# Binder mutations against dynactin subunit 5

Target, metazoan dynactin subunit 5: MELGELLYNKSEYIETASGNKVSRQSVLCGSQNIVLNGKTIVMNDCIIRGDLANVRVGRHCVVKSRSVIRPPFKKFSKGVAFFPLHIGDHVFIEEDCVVNAAQIGSYVHVGKNCVIGRRCVLKDCCKILDNTVLPPETVVPPFTVFSGCPAPY

Starting minibinder: QSIYDELTEEEARSLLQDLLRAGRSPDNARFMVEMEQEILRRLVENPDADPFEVAERVKAELIRRRQ

Structure prediction before any mutation:
């Protein structure tokens, strides 16, 4: 049960044609650059910064309350450029995360209060345990579990 | 050169505003921004450092300063 009818008020969510449920309390900046591929839930007080660069989120994802999705940037001599952020299918991002990744695969679980640093890549089927800080440029291999900061497995 | 970039003052303010809008307390939001700033500053200064060790040390140091 993702959100369940008993646990949410439908008047507080916008339902899209492809079946996404987006909380009216969430902030989708630059919504024309944000693609939710269907049946994806964005809970209250989430921030998605599509105004920085394109953000694409697959199907059957859940972005839980207060999580911040920010496309990563790179500094060069004349300024800062932001790069697209891509999230695959069946991704669960728990509460209070800061996601500054370049790519998150499919079937990924990001625990509560995690920081996914700039341009990190989370491969398919990995799990980031609660309260983890992934430093910038980290590549998490598929089928792994990461915890702490840092925590070898 | 290095793959790491410092967090500019403008981007630090941008992140802070997002965290506050998302409902974080001012102290927590500032902690998160300070942590990212310092991690990046150290990695820019020493790109060969183990990024996981840098992140762990920075987090621990900032927690101690707030006790």
């Amino acid at each position: 049960m993702e959100l369940g009818e008993l646990l949410y008020n439908k008047s507080e969510y916008i339902e899209t044609a492809s079946g996404n449920k987006v909380s009216r309390q969430s902030v989708l900046c630059g919504s024309q650059n944000i693609v939710l591929n269907g049946k994806t839930i964005v809970m209250n007080d989430c921030i998605i910064r599509g105004d920085l660069a394109n953000v694409r989120v697959g199907r059957h994802c859940v972005v839980k309350s207060r999580s911040v999705i920010r496309p990563p940037f790179k500094k060069f001599s004349k300024g800062v450029a932001f790069f697209p952020l891509h999230i695959g299918d069946h991704v669960f991002i728990e509460e209070d995360c800061v996601v500054n990744a370049a790519q998150i695969g499919s079937y990924v679980h990001v625990g509560k209060n995690c920081v996914i640093g700039r341009r990190c890549v989370l491969k398919d089927c990995c799990k980031i345990l609660d309260n983890t800080v992934l430093p910038p440029e980290t590549v998490v291999p598929p089928f792994t579990v990461f915890s702490g900061c840092p925590a070898p497995y | 050169q290095s793959i790491y970039d410092e967090l500019t003052e403008e981007e630090a303010r941008s992140l802070l505003q997002d965290l506050l809008r998302a409902g974080r307390s001012p102290d927590n939001a500032r902690f998160m921004v300070e942590m990212e700033q310092e991690i990046l500053r150290r990695l820019v200064e020493n790109p060969d450092a183990d990024p996981f060790e840098v992140a762990e040390r920075v987090k621990a140091e900032l927690i101690r300063r707030r006790q």

All structures and binding outcomes here are computed predictions, not measurements.

## Contacts along the helices

Step 1 mutates the binder's methionine 35 to valine in helix 2, where the methionine packs against the target's Val133. We'd expect this variant to bind more weakly than the starting design, which remains the current lead. Val35 makes no lasting contact, probably because it is too short. The binder's Lys59 picks up Val133, but its Met32 and Glu56 lose their hold on the target's Val115 and Pro150.

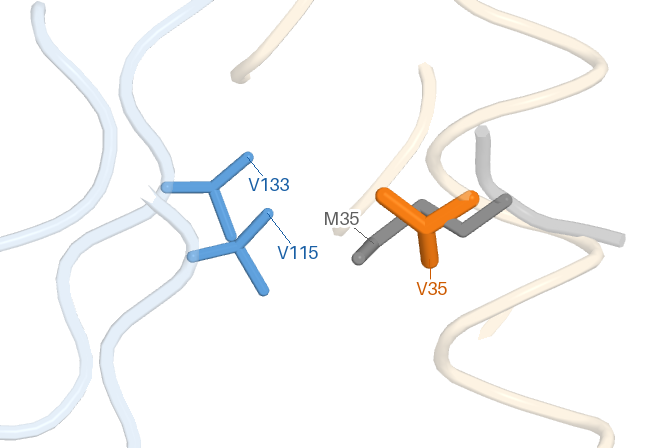
Methionine 35 to valine near the target's Val115 and Val133, with the old side chain gray, the new one orange and target residues blue. Only one of the repeated predictions is pictured each time, with dashes for its possible hydrogen bonds; the discussion ignores those that don't recur across predictions.

Step 2 pairs leucine 15 to tyrosine in helix 1 with glutamate 56 to arginine in helix 3. The old residues rest on the target's Arg70 and Pro150, respectively. Predicted binding is far better, and this becomes the current lead. Tyr15 keeps Arg70 and also reaches the target's Val98, while Arg56 only grazes its Cys149. The binder's Asp18 loses contact with the target's Val68. The ring may cover more nonpolar surface, but either mutation could account for the gain.

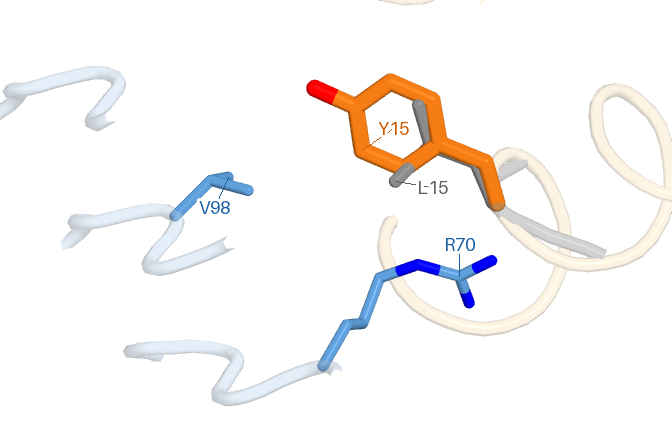
Leucine 15 to tyrosine, with the target's Arg70 and Val98.

## The N-terminal loop and helices 2 and 3

Step 3 takes glutamate 6 to proline in the binder's N-terminal loop, where the glutamate only brushes the target's Phe73 and Arg118. Modelled affinity falls sharply relative to the current lead, and no reliable pose emerges. Such faint contacts hardly explain the loss. Proline restricts the backbone and may prevent the neighboring binder residue, Asp5, from settling against the target.

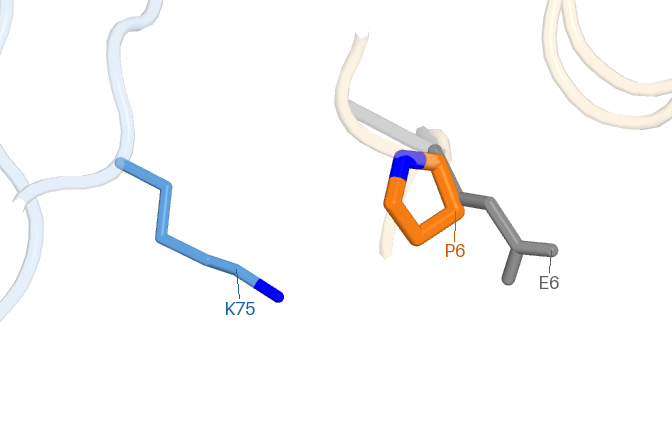
Glutamate 6 to proline, laid onto the earlier design's pose, with the target's Lys75.

Step 4 changes alanine 55 to leucine in helix 3, where the alanine lightly touches the target's Val133, Pro135 and Cys149. We'd expect much weaker binding than the current lead's. The variant cannot be placed with confidence. The helix probably lies too close to the target here to accommodate a leucine.

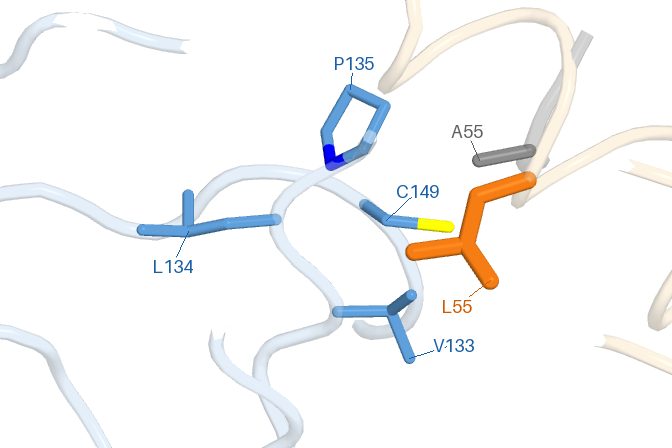
Alanine 55 to leucine, laid onto the earlier design's pose, with the target's Val133, Leu134, Pro135 and Cys149.

Step 5 is leucine 40 to alanine in helix 2, at a residue that packs against the target's Arg118 and Pro136. The prediction comes back better, and the variant becomes the current lead. Ala40 scarcely reaches Arg118, but the binder's Leu7 now packs against it. Removing bulk may let the long arginine side chain settle more comfortably beside the N-terminal loop.

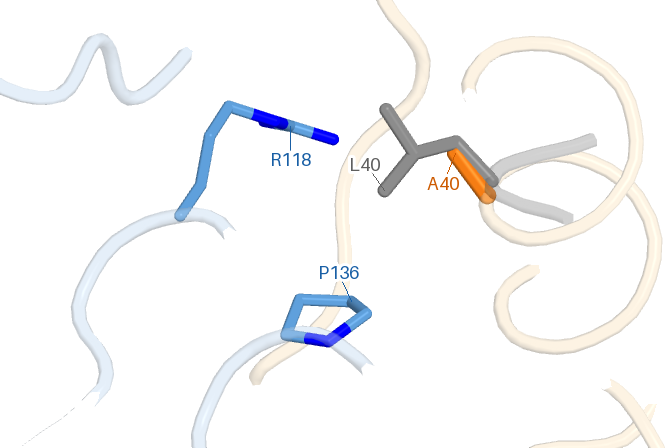
Leucine 40 to alanine, with the target's Arg118 and Pro136.

## Helix 1 and its neighbors

In step 6, consider glutamate 11 to lysine. This helix 1 glutamate forms a salt bridge with the target's Arg70 and lies against its Phe73. Predicted affinity drops far below the current lead's, with no dependable pose. The likely cause is charge reversal, which replaces an attraction to Arg70 with repulsion.

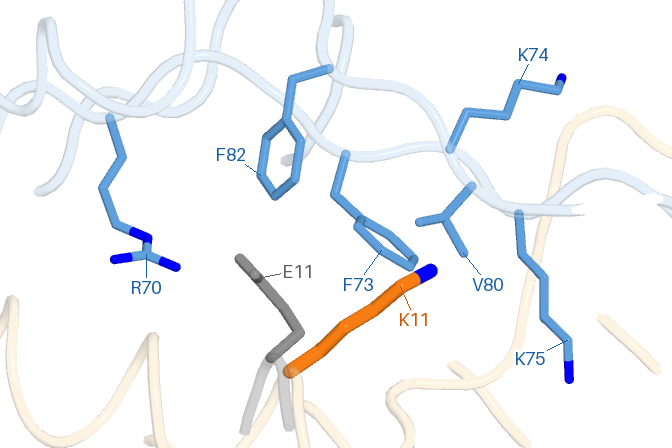
Glutamate 11 to lysine, laid onto the earlier design's pose, with target residues including Arg70, Phe73 and Phe82.

Step 7 combines threonine 8 to valine with aspartate 18 to serine. The loop threonine rests on the target's Phe73, and the helix 1 aspartate forms salt bridges with its Arg49 and Arg70. We'd expect this pair to bind far more weakly than the current lead. The pose is uncertain. Losing the charge between the arginines is the likelier cause, though the valine may contribute.

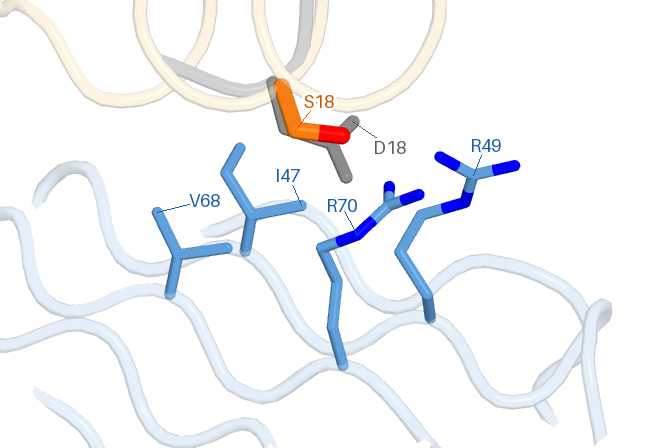
Aspartate 18 to serine, laid onto the earlier design's pose, with the target's Ile47, Arg49, Val68 and Arg70.

Step 8 brings alanine 22 to tryptophan in helix 1 and lysine 59 to tyrosine in helix 3. The old residues pack against the target's Arg66 and Cys149, respectively. The computed result is far worse than the current lead, and no convincing complex forms. Tryptophan may be too large for the space beside Arg66, but this step cannot separate the mutations.

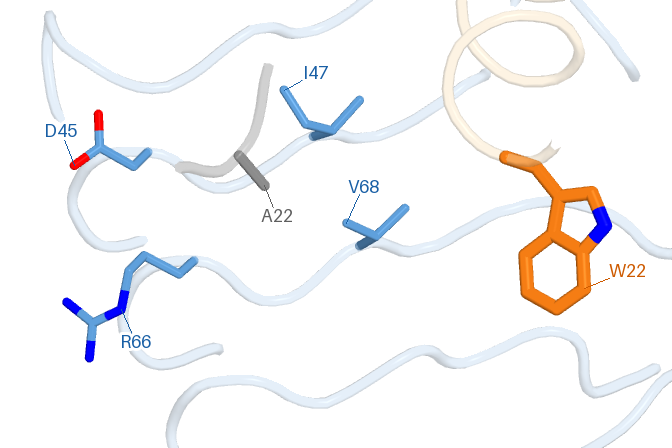
Alanine 22 to tryptophan, laid onto the earlier design's pose, with the target's Asp45, Ile47, Arg66 and Val68.

Step 9 makes glutamate 6 to aspartate, threonine 8 to serine, alanine 22 to serine and lysine 59 to tyrosine. On the target, the glutamate skims Phe73 and Arg118, the threonine packs on Phe73, the alanine on Arg66 and the lysine on Cys149. Modelled affinity is lower, so the current lead stays.

The binder's Asp6 remains peripheral, Ser8 loosens from Phe73, Ser22 keeps Arg66, and Tyr59 moves to the target's Pro150. The binder's Arg24 gains a hydrogen bond to the target's Arg66 backbone. Looser packing may explain the decline. Since Tyr59 permits a pose here, tryptophan becomes the stronger suspect in step 8.

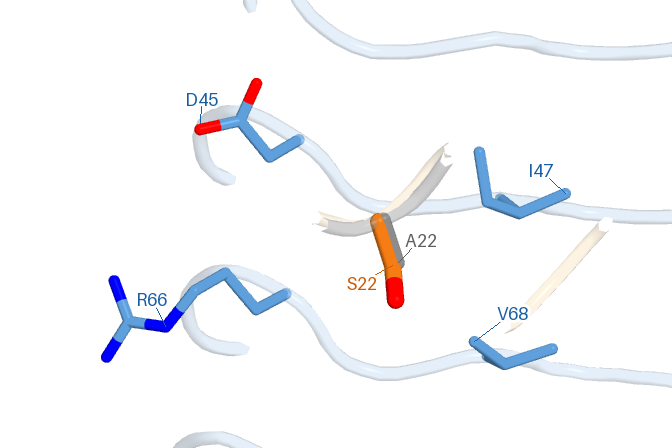
Alanine 22 to serine, with the target's Asp45, Ile47, Arg66 and Val68.

Step 10 joins glutamate 11 to lysine with arginine 56 to glutamine. The glutamate pairs with the target's Arg70 and touches its Phe73, while the arginine lies on its Pro150 in the current lead. We'd expect much weaker binding, and the variant has no trustworthy pose. Lys11 does this alone in step 6, so we learn little about Gln56 except that it offers no rescue.

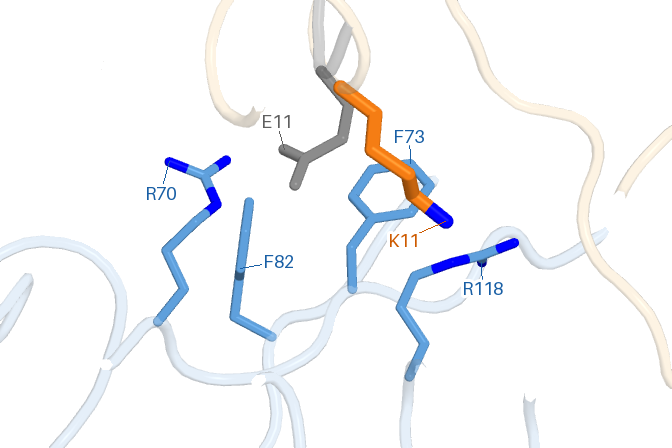
Glutamate 11 to lysine, laid onto the earlier design's pose, with the target's Arg70, Phe73, Phe82 and Arg118.

Step 11 couples alanine 22 to valine with arginine 24 to serine. The alanine sits against the target's Arg66, and the arginine, in the loop after helix 1, packs on the target's Asp96 and hydrogen-bonds to its backbone. The prediction is far worse than for the current lead, with the placement unresolved. Serine probably cannot reach Asp96, and branched valine may crowd Arg66. Either could be responsible.

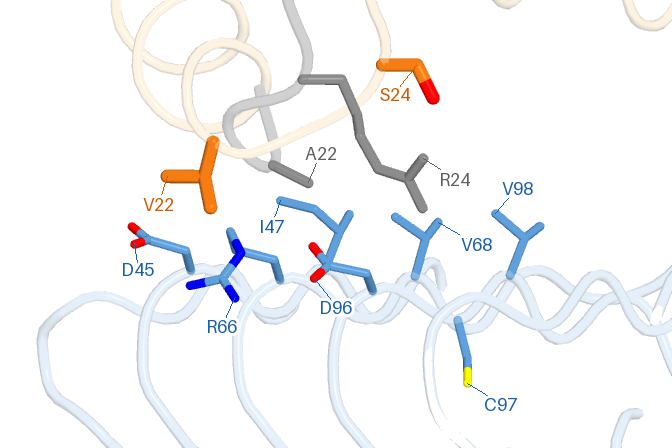
Arginine 24 to serine and alanine 22 to valine, laid onto the earlier design's pose, with target residues including Arg66, Asp96 and Cys97.

## The loops and the nonpolar surface

For step 12, consider aspartate 5 to leucine with methionine 32 to asparagine. The loop aspartate forms salt bridges with the target's Arg118 and Arg119, packs against its Lys74 and Lys75, and hydrogen-bonds to the Lys75 backbone. The helix 2 methionine covers the target's Val115. Predicted affinity is greatly reduced from the current lead's, and no credible pose remains. Both mutations look mismatched: one removes an acid from a basic patch, and the other puts a polar group on a nonpolar surface.

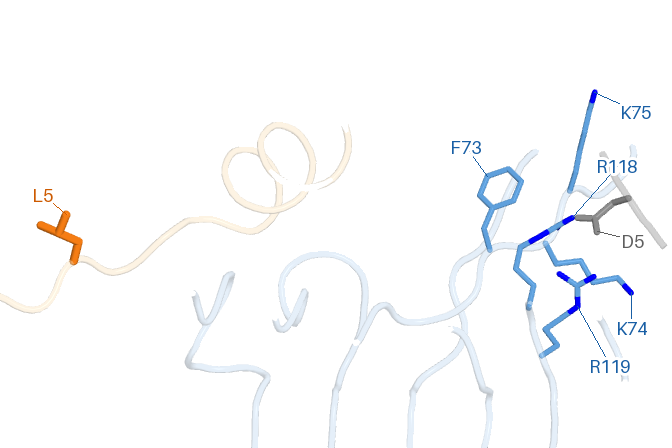
Aspartate 5 to leucine, laid onto the earlier design's pose, with the target's Phe73, Lys74, Lys75, Arg118 and Arg119.

Step 13 makes leucine 7 to methionine, tyrosine 15 to leucine, methionine 32 to isoleucine and phenylalanine 52 to arginine. On the target, the leucine touches Arg118, the tyrosine Arg70 and Val98, and the methionine Val115. The phenylalanine, in helix 3, covers Pro135, Thr138 and Phe146. We'd expect stronger binding, and all four mutations carry into the current lead.

The binder's Met7 only grazes Arg118, Leu15 keeps Arg70, Ile32 takes over Val98, and Arg52 retains Phe146. Its Arg24 adds hydrogen bonds to the backbone of the target's Arg66 and Cys97, and packs on that Arg66. Better seating of this loop may explain the gain, though no mutation is isolated. Tyr15 is evidently dispensable in this setting.

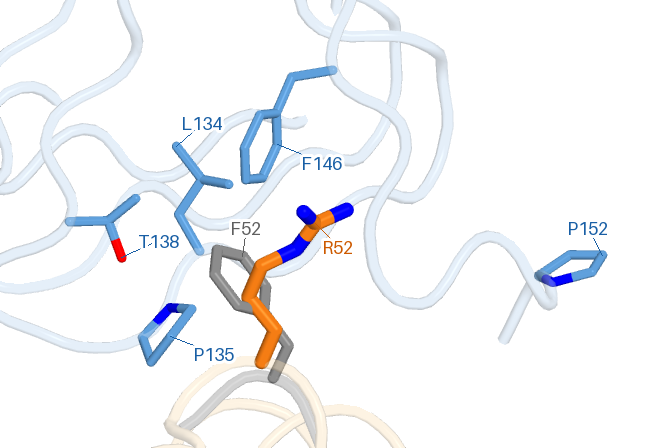
Phenylalanine 52 to arginine, with target residues including Pro135, Thr138 and Phe146.

Step 14 introduces glutamate 6 to proline, aspartate 18 to glutamate, arginine 24 to phenylalanine and arginine 66 to histidine. Glutamate 6 brushes the target's Phe73, Lys75 and Arg118, and the aspartate bridges its Arg49 and Arg70. Arginine 24 bonds to the target's backbone at Arg66, Asp96 and Cys97 and forms a salt bridge with Asp96. The binder's own Arg66, in helix 3, hydrogen-bonds to the target's Tyr153.

The computed outcome is far worse than the current lead, with no settled pose. Pro6 may suffice, as in step 3, and Phe24 cannot make arginine's side-chain bonds. Glu18 and His66 cannot be judged separately.

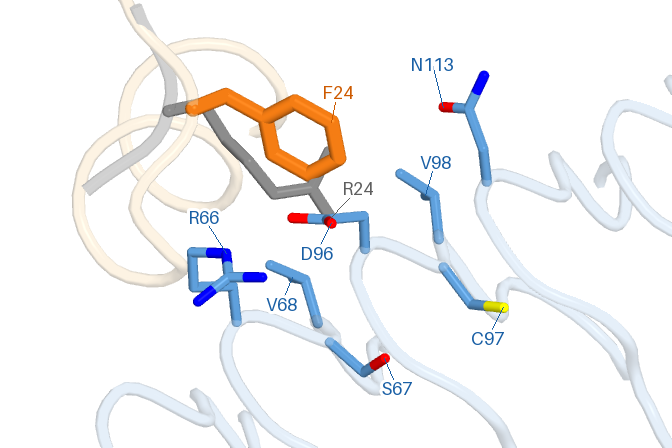
Arginine 24 to phenylalanine, laid onto the earlier design's pose, with target residues including Arg66, Asp96 and Cys97.

## The target's Phe146, Arg49 and Val27

In step 15, consider arginine 52 to histidine, where the binder's arginine rests on the target's Phe146. Predicted affinity is essentially unchanged, and the current lead is kept. His52 packs against Pro135, Thr138 and Phe146, as the original phenylalanine does, while the binder's Asp5 loses contact with the target's Lys74. This position seems to accept different flat-ended side chains, and broader contact brings no evident gain.

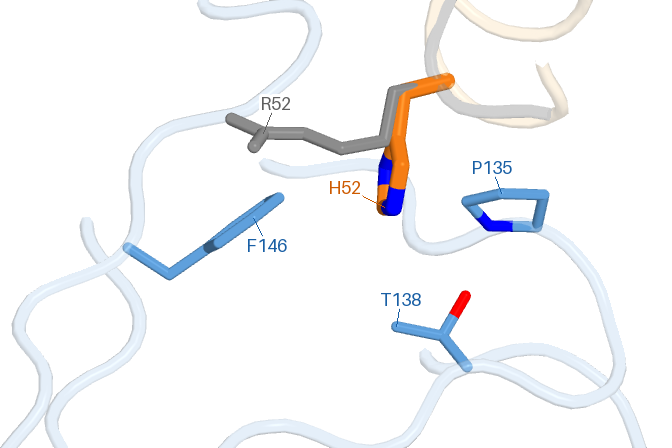
Arginine 52 to histidine, with the target's Pro135, Thr138 and Phe146.

Step 16 pairs glutamate 6 to isoleucine with aspartate 18 to asparagine. The glutamate lies loosely near the target's Phe73, Lys75 and Arg118, and the aspartate bridges its Arg49 and Arg70. We'd expect far weaker binding than the current lead's, and the binder cannot be reliably positioned. Asparagine keeps aspartate's shape without its charge, suggesting that the charge matters, although Ile6 could also disturb the loop.

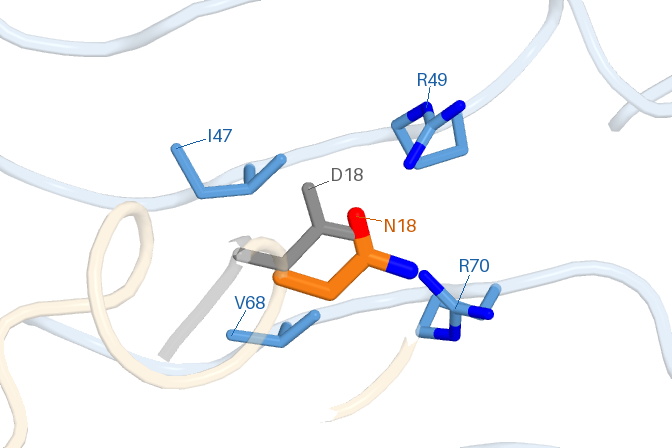
Aspartate 18 to asparagine, laid onto the earlier design's pose, with the target's Ile47, Arg49, Val68 and Arg70.

Step 17 makes isoleucine 3 to tyrosine, leucine 15 to phenylalanine, arginine 21 to lysine and phenylalanine 31 to tyrosine. The isoleucine packs on the target's Glu137 and bonds through its backbone to Lys74. The leucine touches the target's Arg70, the arginine its Val27 and Ile47, and the phenylalanine its Tyr153. The prediction is worse, so the current lead stands.

The binder's Tyr3 keeps only the backbone bond, Phe15 adds the target's Val98, and Lys21 preserves the arginine's contacts. Its Tyr31 and Asp27 both lose Tyr153, and its Arg24 loses the Cys97 bond and the packing on the target's Arg66. These losses plausibly outweigh the added packing.

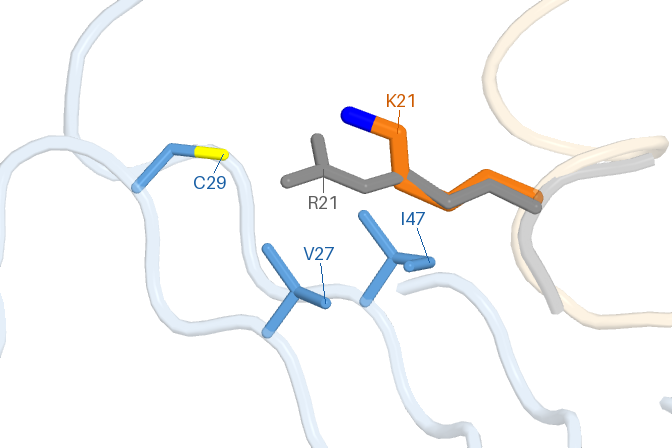
Arginine 21 to lysine, with the target's Val27, Cys29 and Ile47.

## What the target wants

The best design comes from step 13 and is predicted to bind far better than the start, with a confidently modelled interface. It carries Met7, Ile32, Ala40, Arg52 and Arg56, with position 15 back at leucine.

Final sequence: QSIYDEMTEEEARSLLQDLLRAGRSPDNARFIVEMEQEIARRLVENPDADPREVARRVKAELIRRRQ

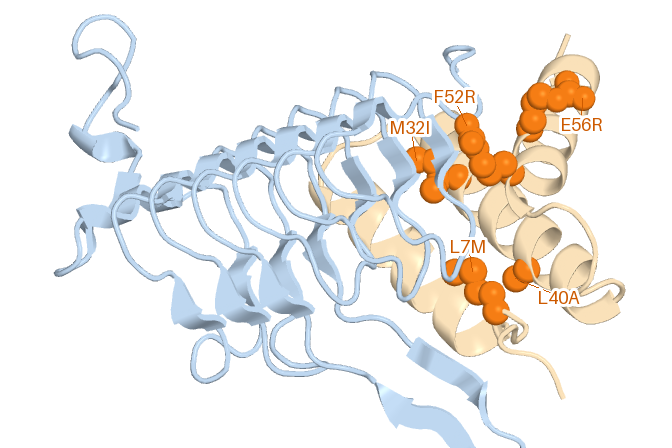
The final complex, with the target pale blue, the binder pale orange and side chains that differ from the start as orange spheres.

The predictions favor acidic binder residues facing the target's arginines: Glu11 at Arg70, Asp18 between Arg49 and Arg70, and Asp5 at Arg118 and Arg119. They also favor the binder's Arg24 reaching the target's Asp96 and nearby backbone. Of these, only Glu11 is tested alone.

Nonpolar packing appears to need the right size. The binder's long Met35 reaches the target's Val115 and Val133, its Ile32 covers Val98, and its Phe31 meets Tyr153. Alanine is favored at binder positions 40 and 55, and probably at 22. Position 52 accepts arginine or histidine against the target's Phe146, and position 15 appears in improved designs as either leucine or tyrosine.

The predictions argue against reversing or removing the acidic charges, putting proline at binder position 6, shortening Met35 to valine, and adding bulk where the helices lie close to the target.